Mutating an antibody Fv against a bacterial SRPBCC family protein

The target, a bacterial SRPBCC family protein or one domain of it: MATIIRQTTIDVTPAEAWAALEDFGAVHRRLAAGFVATCTLDAPEVRAITFVNGAAARERLVGVDHDARRLAYSVIESGLGFSHHNAAAQVVEQGERTVFVWTTDLLPDDLADAVAGLMDAGLAAIKATLEHQQPAQ

The starting Fv: VH: EVQLQQSGGELAKPGASVKMSCKSSGYILADFVTHWAKQAAGAGLEWIGYIDLEEDRIAYNAAFKGKATLAADKSSSTAYMAAAALTSEDSAVYYCARQRNKALAYWGQGTTLTVSS VL: DVLMTQAPLTLPVSLGDQASISCRSSQAVTNSNGKNFLEWYLQKPGQSPALLIYKASLRNSGVPDRFSGSGSGTDFTLKISRVEAEDLGVYYCFQSYYLPPTFGGGTKLEIK

Computed backbone of the complex, before any changes:
């Protein structure tokens, strides 16, 4: 049984970060450019995505809480062989800082290190996407 | 309440060096990017550089590379800017500013540097 | 470097007038998601600069709603709907998209 929690600071307002997170079908453009390559909606609550590494997944929206700025989803198809998957992303305020918190609960346990690595890469892309998509400096 | 308290005015001779400070309070210095800017008497603002302790990065305007050196001391919550090989053209007010939402949201009161002729 | 050009250089007004200040950048400061990395600062006489507007149109905390920013790409405008005495000073635009970030030359808002 594995639970993975990862987070990053993002130098934007909580509302700005939440607006990008809650736009479920725009994850590849608004939230995690450079990590998610493509996204299409098979249904309002199901997104079909490809990652920049070539992997694919389908993800079902589980819940949205606008007051908590929390979006929960589950991977329902992938090449990783989950027997259980639930994840949530949440935008929180810590003083003047906006913090993006990503939690994944999964089975089997032996996928945990691989998924944690993907989440670390995903958070780096989320930070870059939300803070700026600037020319190389 | 967020405050940036800069060190007092400096009088320097040509060719000398100076080191000015920017003490932060009401926030953790390492959590935010600190910028520096110059304003010569009667002139506009010119960006010098920033120090980002979270990303471990310092960036300079090319015009100040070799002139200005940025540093910070987390234990004293103080950012520093040193200027070397001073000339009368370095006489100005120097500001530190703290970033928020990619903008310069909080400013110090300024440090006046006068380089004698 | 991105050149920021402000107009006018000096804007004389009477209290209660509407004021409009322009800022033009030599390159677009809008990212691929349409976000503008353009700020406005006011420096009142004898004071440090203070942030008024960020992302071209968002007011900083405590800034009155008589201040509004607009524009995209290379052309930006700051408007003051009714000038008050506390609004007098020098206004600077600032692009924060390219390194080095750069200031405009300033616009002095003063009483006729």
């Amino acid at each position: 049984m594995a639970t993975i929690i990862r987070q990053t600071t993002i130098d934007v307002t909580p509302a700005e970060a939440w607006a990008a997170l809650e736009d479920f079908g725009a994850v590849h453009r608004r939230l995690a450019a450079g990590f998610v390559a493509t996204c299409t909606l098979d249904a309002p609550e199901v997104r079909a995505i490809t990652f920049v590494n070539g992997a694919a997944a389908r993800e079902r929206l589980v819940g949205v809480d606008h007051d908590a700025r929390r979006l929960a989803y589950s991977v329902i198809e992938s090449g990783l062989g989950f027997s259980h998957h639930n994840a949530a992303a949440q935008v929180v305020e810590q003083g003047e800082r906006t913090v993006f918190v990503w939690t994944t609960d999964l089975l089997p346990d032996d996928l945990a290190d691989a998924v944690a690595g993907l989440m670390d890469a995903g958070l780096a892309a989320i930070k870059a996407t939300l803070e700026h998509q600037q020319p190389a400096q | 309440e967020v405050q940036l308290q800069q060190s007092g005015g400096e009088l320097a001779k040509p060719g000398a060096s100076v080191k000015m400070s920017c003490k932060s309070s009401g926030y953790i210095l390492a959590d935010f990017v600190t910028h520096w800017a110059k304003q010569a008497a009667g002139a506009g603002l010119e960006w010098i550089g920033y120090i980002d302790l979270e990303e471990d990065r310092i960036a300079y305007n090319a015009a100040f590379k070799g002139k200005a050196t940025l540093a910070a001391d987390k234990s004293s919550s103080t950012a520093y800017m040193a200027a070397a090989a001073l000339t009368s053209e370095d006489s100005a007010v120097y500001y530190c500013a703290r970033q928020r939402n990619k903008a310069l949201a909080y400013w110090g009161q300024g440090t006046t540097l006068t380089v004698s002729s | 470097d991105v050149l920021m050009t402000q107009a006018p250089l000096t804007l004389p007004v009477s209290l209660g007038d509407q004021a409009s200040i322009s800022c033009r950048s030599s390159q677009a400061v809008t990212n691929s998601n349409g976000k503008n990395f353009l700020e406005w600062y006011l420096q009142k006489p004898g004071q440090s600069p203070a942030l008024l507007i960020y992302k071209a149109s968002l007011r900083n905390s405590g800034v009155p709603d008589r201040f509004s920013g607009s524009g995209s790409g290379t052309d930006f405008t700051l408007k003051i709907s009714r000038v008050e005495a506390e609004d007098l000073g020098v206004y600077y635009c600032f692009q924060s998209y390219y390194l080095p970030p750069t200031f405009g030359g300033g616009t002095k808002l003063e009483i006729k």

The site takes in the target's stretch from Thr9 to Glu16, helical Arg29 and Arg30, the loop and strand around Glu96 and Arg97, and the last helix and tail, from Lys127 to Gln137. Antibody residues carry H: for heavy chain or L: for light and are numbered sequentially along each chain; target residues have no prefix. All structures and binding changes here are a model's predictions rather than observations. Each step mutates the template, the best design so far, and is compared with it.

1. What happens when H:R98G in CDR-H3 is combined with L:N31V in CDR-L1? The pair is predicted to bind far worse. In the template, H:Arg98 forms a salt bridge with Glu96 and L:Asn31 grazes Gln133; the variant cannot be placed reliably on the target. Glycine cannot supply that charge pair, a plausible cause, though either mutation could be responsible.

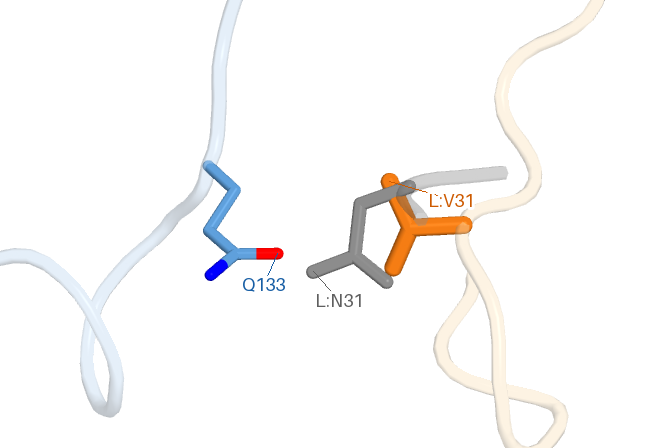
L:N31V near Gln133, with the variant overlaid on the template's pose, the old side chain in gray, the new in orange and target residues in blue. Here and below, any dashes link polar atoms that lie close in one sampled model; only those that persist from model to model count as bonds in the text.

2. How does H:R98Y fare alongside L:S32H in CDR-L1? The calculation strongly disfavors them. No dependable pose emerges, where the template has the H:Arg98 salt bridge and a hydrogen bond from L:Ser32 to Gln133. Both replacements of H:Arg98 remove its charge, which hints that Glu96 needs a positive partner, but neither is tested alone.

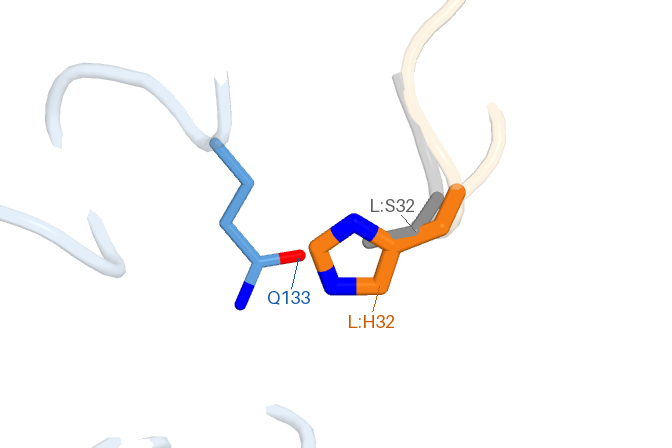
L:S32H near Gln133, with the variant overlaid on the template's pose.

3. What does H:D31Q do in CDR-H1? It is predicted to be tolerated, with no real gain, so the template stays. H:Asp31 both lies against Arg97 and forms a salt bridge with it. Neutral glutamine keeps only the packing, suggesting that this particular charge is dispensable.

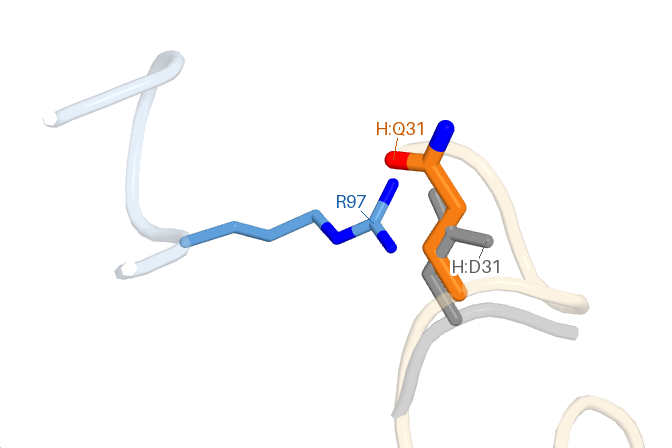
H:D31Q beside Arg97.

4. And H:E54I in CDR-H2? This variant is inferior by the score. H:Glu54 hydrogen-bonds to Thr9 and pairs with the charge of Arg97, whereas isoleucine only brushes Thr9. A hydrocarbon side chain can make neither polar interaction, which probably explains the loss.

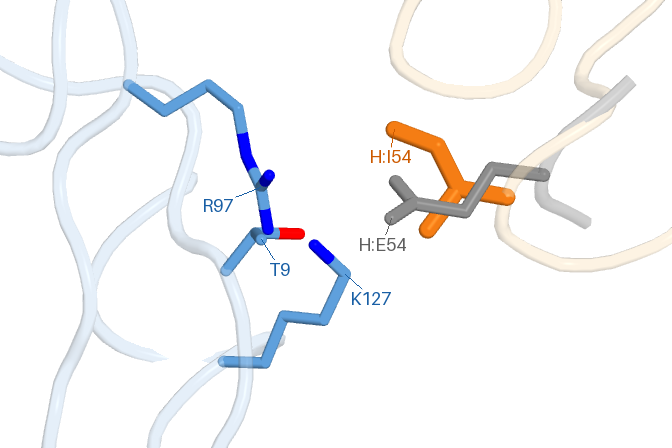
H:E54I with Thr9, Arg97 and Lys127.

5. What follows from H:E54H together with L:K55N in CDR-L2? Predicted binding is much worse. The template's H:Glu54 engages Thr9 and Arg97 while L:Lys55 forms a salt bridge with Glu16; the variant has no trustworthy pose. Removing complementary charges from both chains may be too much, but their shares cannot be separated.

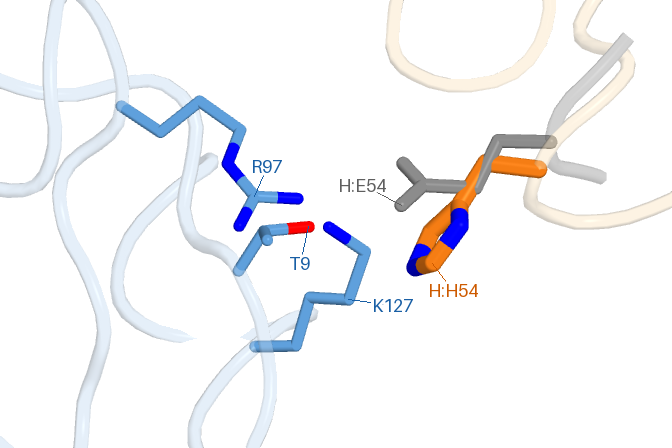
H:E54H with Thr9, Arg97 and Lys127.

6. How do H:D31Y and the CDR-H2 mutation H:E55R perform? Together they are predicted to be severely damaging. H:Asp31 pairs with Arg97 and H:Glu55 just reaches Lys127, but the variant's placement is uncertain. Since step 3 spares the charge at H:31 without harm, tyrosine's bulk or a new positive charge near Lys127 is a likelier cause.

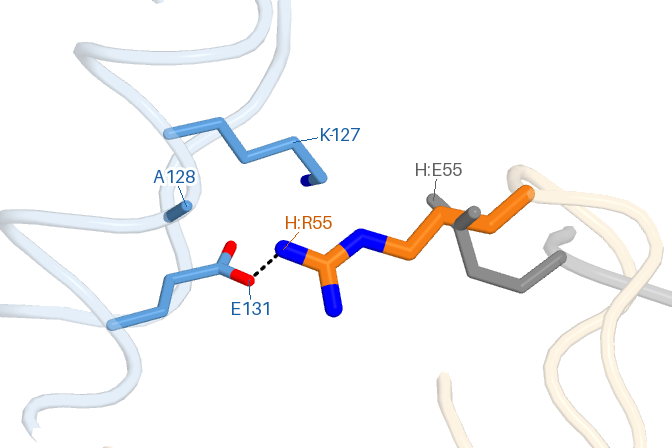
H:E55R with Lys127, Ala128 and Glu131.

7. What is the effect of L:Y97D in CDR-L3? It is disfavored by the calculation. The tyrosine rests against Gln134, while aspartate hydrogen-bonds to His132. L:Gln27 and L:Tyr98 pick up contacts with the tail, but H:Asn101 and L:Asn33 lose hydrogen bonds to the backbones of Thr13 and Arg29. The new contacts apparently do not repay the loss of the ring and those bonds.

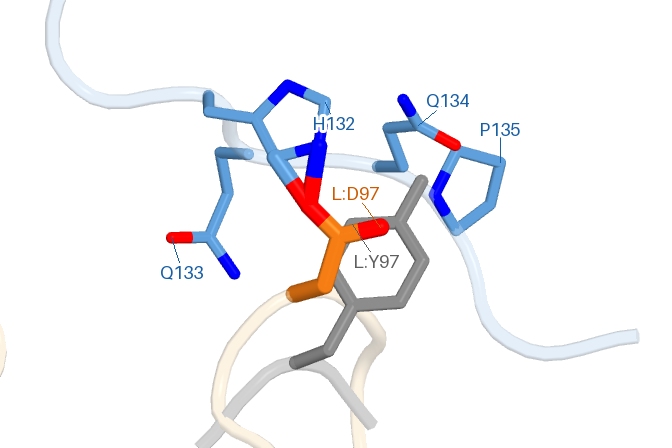
L:Y97D with the tail from His132 to Pro135.

8. Where does H:K102H in CDR-H3, paired with L:S32T, leave the design? It is far inferior by the score. Histidine keeps the lysine's backbone hydrogen bond to Asp11 but shifts its packing from Asp11 to Glu131 and His132, also bonding to the Glu131 backbone. Threonine loses the serine's bond to Gln133 and finds no lasting partner. Either change may contribute, and the contacts do not account for so large a drop.

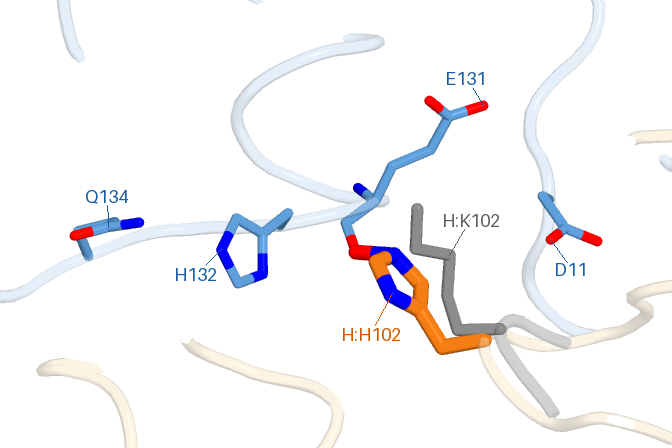
H:K102H with Asp11, Glu131, His132 and Gln134.

9. What about H:K102M alone? The variant is predicted to bind better and becomes the template. Methionine retains both the backbone bond and the packing at Asp11, and also lies against Glu131. Elsewhere, H:Glu54 packs against Thr9 and the L:Leu99 backbone bonds to Gln134, while L:Tyr97 stops packing there. Despite the acidic neighbors, flexible reach seems more useful here than positive charge.

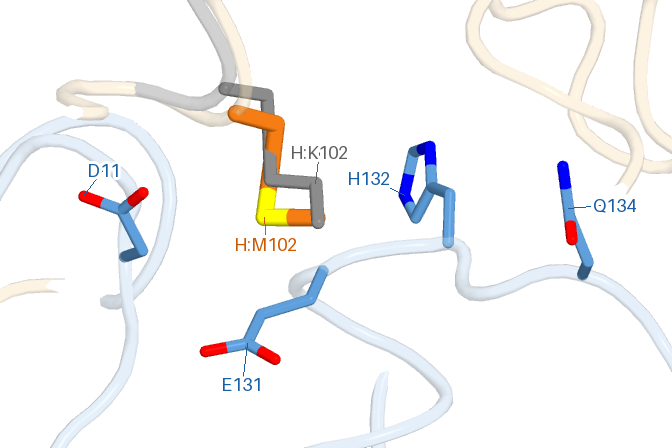
H:K102M with Asp11, Glu131, His132 and Gln134.

10. What comes of H:D31T with H:Y106S in CDR-H3? The score rates the pair far inferior. Threonine hardly reaches Arg97, losing the aspartate's packing and salt bridge, and serine fails to replace the tyrosine's hydrogen bond to Glu96. H:Phe32 also slips off Glu96, and the new Thr9 and Gln134 contacts of step 9 disappear. Together, the mutations seem to loosen the hold on Glu96 and Arg97.

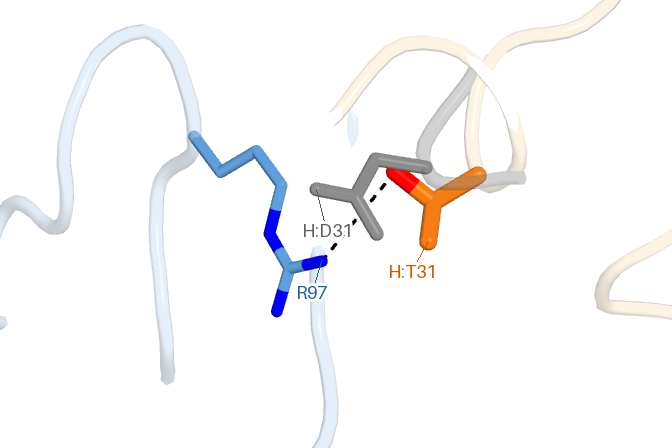
H:D31T beside Arg97.

11. How does H:N101Y in CDR-H3 compare? Predicted binding is essentially unchanged, and the mutation is not kept. Tyrosine preserves the asparagine's backbone bond to Asp11 and adds packing on Val12 and Thr13, while H:Glu54 loses its packing on Thr9. The gain and loss may cancel.

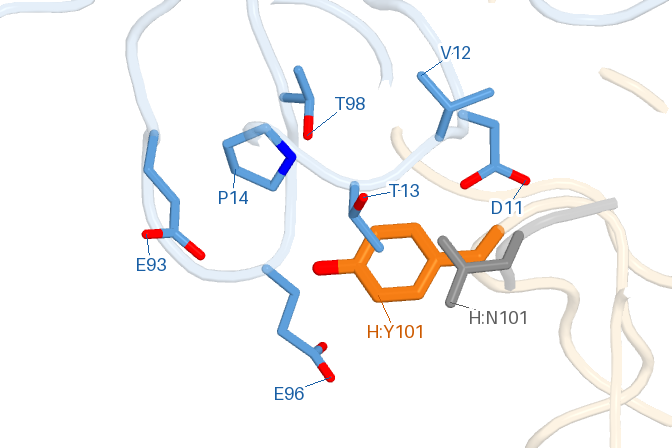
H:N101Y with Asp11 to Pro14, Glu93, Glu96 and Thr98.

12. What results from H:R100N in CDR-H3 plus L:Y97N? The combination is predicted to be damaging. H:Arg100 packs and forms a salt bridge with Glu96, whereas asparagine merely skims Asp11. In this template L:Tyr97 lies on Pro135 and bonds through its backbone to Gln134; its replacement only grazes His132 and Gln134. L:Asn33 and L:Leu99 also lose hydrogen bonds, to Arg29 and Gln134. Both new side chains may simply be too short.

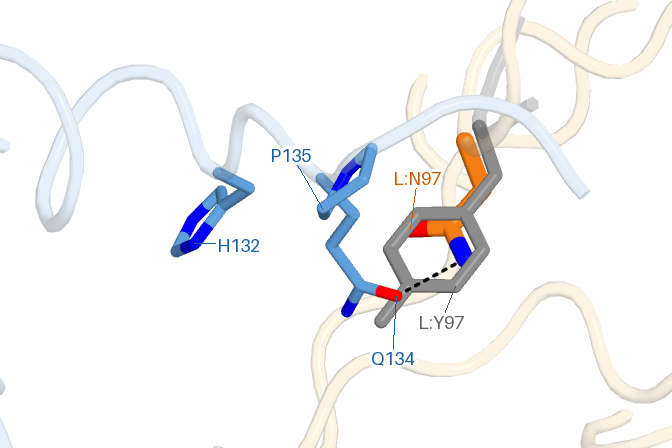
L:Y97N with His132, Gln134 and Pro135.

13. What if H:N101Y is combined with L:K55R? The calculation favors this pair, and both mutations enter the template. Tyrosine keeps the backbone bond to Asp11 and covers Val12, Thr13 and Pro14. Arginine keeps the lysine's salt bridge with Glu16 and adds packing against it. H:Asp31 and H:Met102 gain backbone bonds to Arg97 and Asp11, H:Arg100 trades its Glu96 salt bridge for a bond to that residue's backbone, and H:Glu54 leaves Thr9. Because H:N101Y alone is neutral, the benefit probably comes from arginine's broad charged group, by itself or in cooperation with the tyrosine.

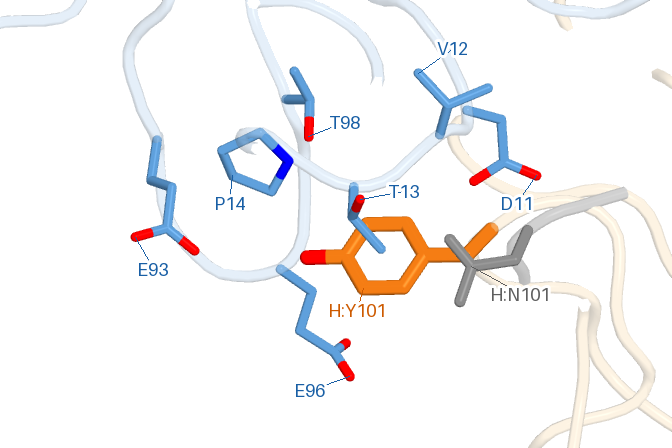
H:N101Y with Asp11 to Pro14, Glu93, Glu96 and Thr98.

14. How does L:L58M in CDR-L2 turn out? It is about level by the score, so the template stands. Leucine has no persistent target contact, and methionine only brushes Thr13 and Glu16, while L:Tyr97 regains packing on Gln134. This position appears too peripheral for the swap to matter.

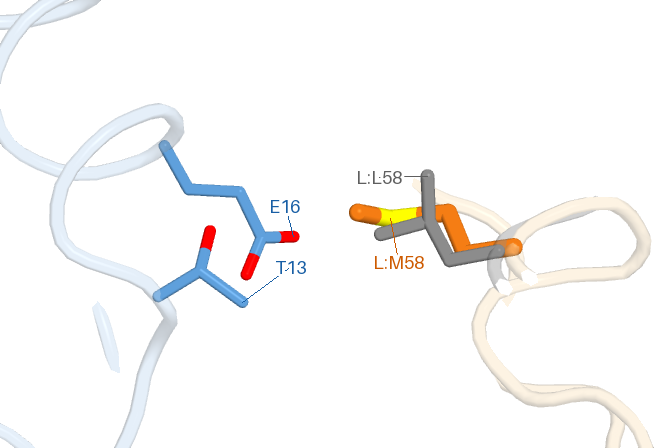
L:L58M near Thr13 and Glu16.

15. What do H:F32D in CDR-H1 and L:Y97N do together? They are heavily disfavored by the calculation. H:Phe32 lies against Glu96 and Arg97, but aspartate holds neither. L:Tyr97, now packed on His132, gives way to faint contacts with His132 and Gln134. H:Asp31 loses its packing and backbone bond at Arg97, H:Glu54 switches its salt bridge from Arg97 to Lys127, and L:Lys35 settles against Glu16. The phenyl ring may organize the contacts around Arg97, and an acid may repel Glu96, although neither mutation is isolated.

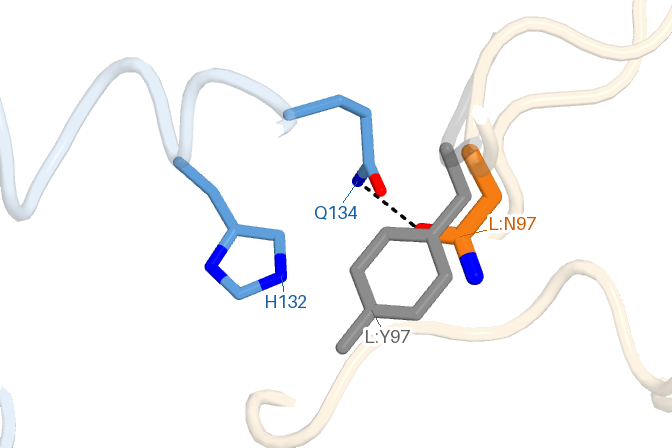
L:Y97N with His132 and Gln134.

16. What is the outcome of L:F37W in CDR-L1? It is predicted to be advantageous and is carried forward. Phenylalanine packs only on His132, whereas tryptophan spans Glu131, His132 and Gln133. The larger ring system probably covers more of the surface where the helix runs into the tail.

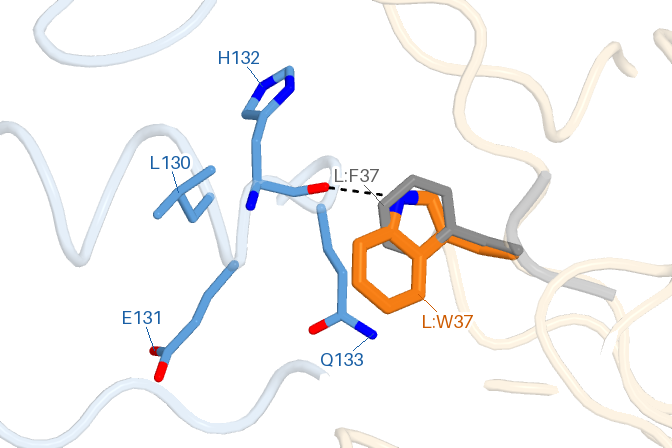
L:F37W with Leu130, Glu131, His132 and Gln133.

The best design overall carries H:N101Y, H:K102M, L:F37W and L:K55R. It has a confidently modelled interface and is predicted to bind far better than the starting Fv.

Its sequence: VH: EVQLQQSGGELAKPGASVKMSCKSSGYILADFVTHWAKQAAGAGLEWIGYIDLEEDRIAYNAAFKGKATLAADKSSSTAYMAAAALTSEDSAVYYCARQRYMALAYWGQGTTLTVSS VL: DVLMTQAPLTLPVSLGDQASISCRSSQAVTNSNGKNWLEWYLQKPGQSPALLIYRASLRNSGVPDRFSGSGSGTDFTLKISRVEAEDLGVYYCFQSYYLPPTFGGGTKLEIK

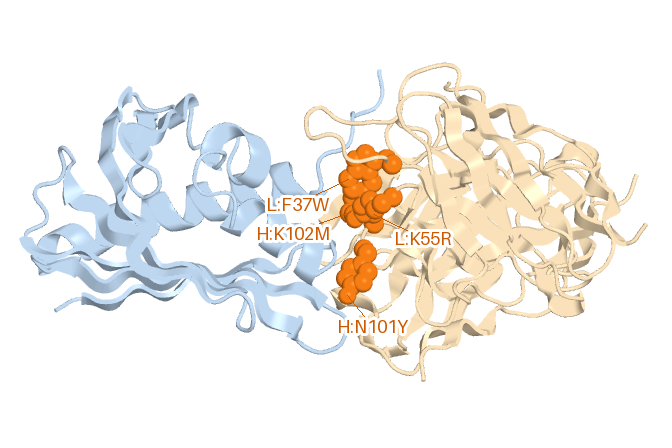
The final complex, with the target in pale blue, the binder in pale orange and the mutated side chains as orange spheres.

What does this target want from a binder? Around Glu96 and Arg97, the predictions favor complementary charges supported by aromatic rings: H:Arg98, H:Arg100 and H:Tyr106 for Glu96, H:Glu54 for Arg97, and H:Phe32 against both. Of these, only H:Glu54 is tested alone. H:31 accepts aspartate or glutamine, so packing seems to matter more there than charge.

Along Asp11 to Glu16, they favor CDR-H3 backbone bonds to Asp11, flexible methionine at H:102, and arginine at L:55 accompanied by tyrosine at H:101. At the helix end and tail, they favor broad aromatic side chains, tryptophan at L:37 and tyrosine at L:97. In the final model, L:Asn33 also holds Arg29 and Arg30, and L:Lys35 pairs with Glu16.

The predictions argue against removing the acid at H:54, shrinking interface rings to small polar residues, or stripping several charge pairs at once. Added contacts alone are a poor guide: a larger side chain can reach more of the target and leave predicted binding unchanged.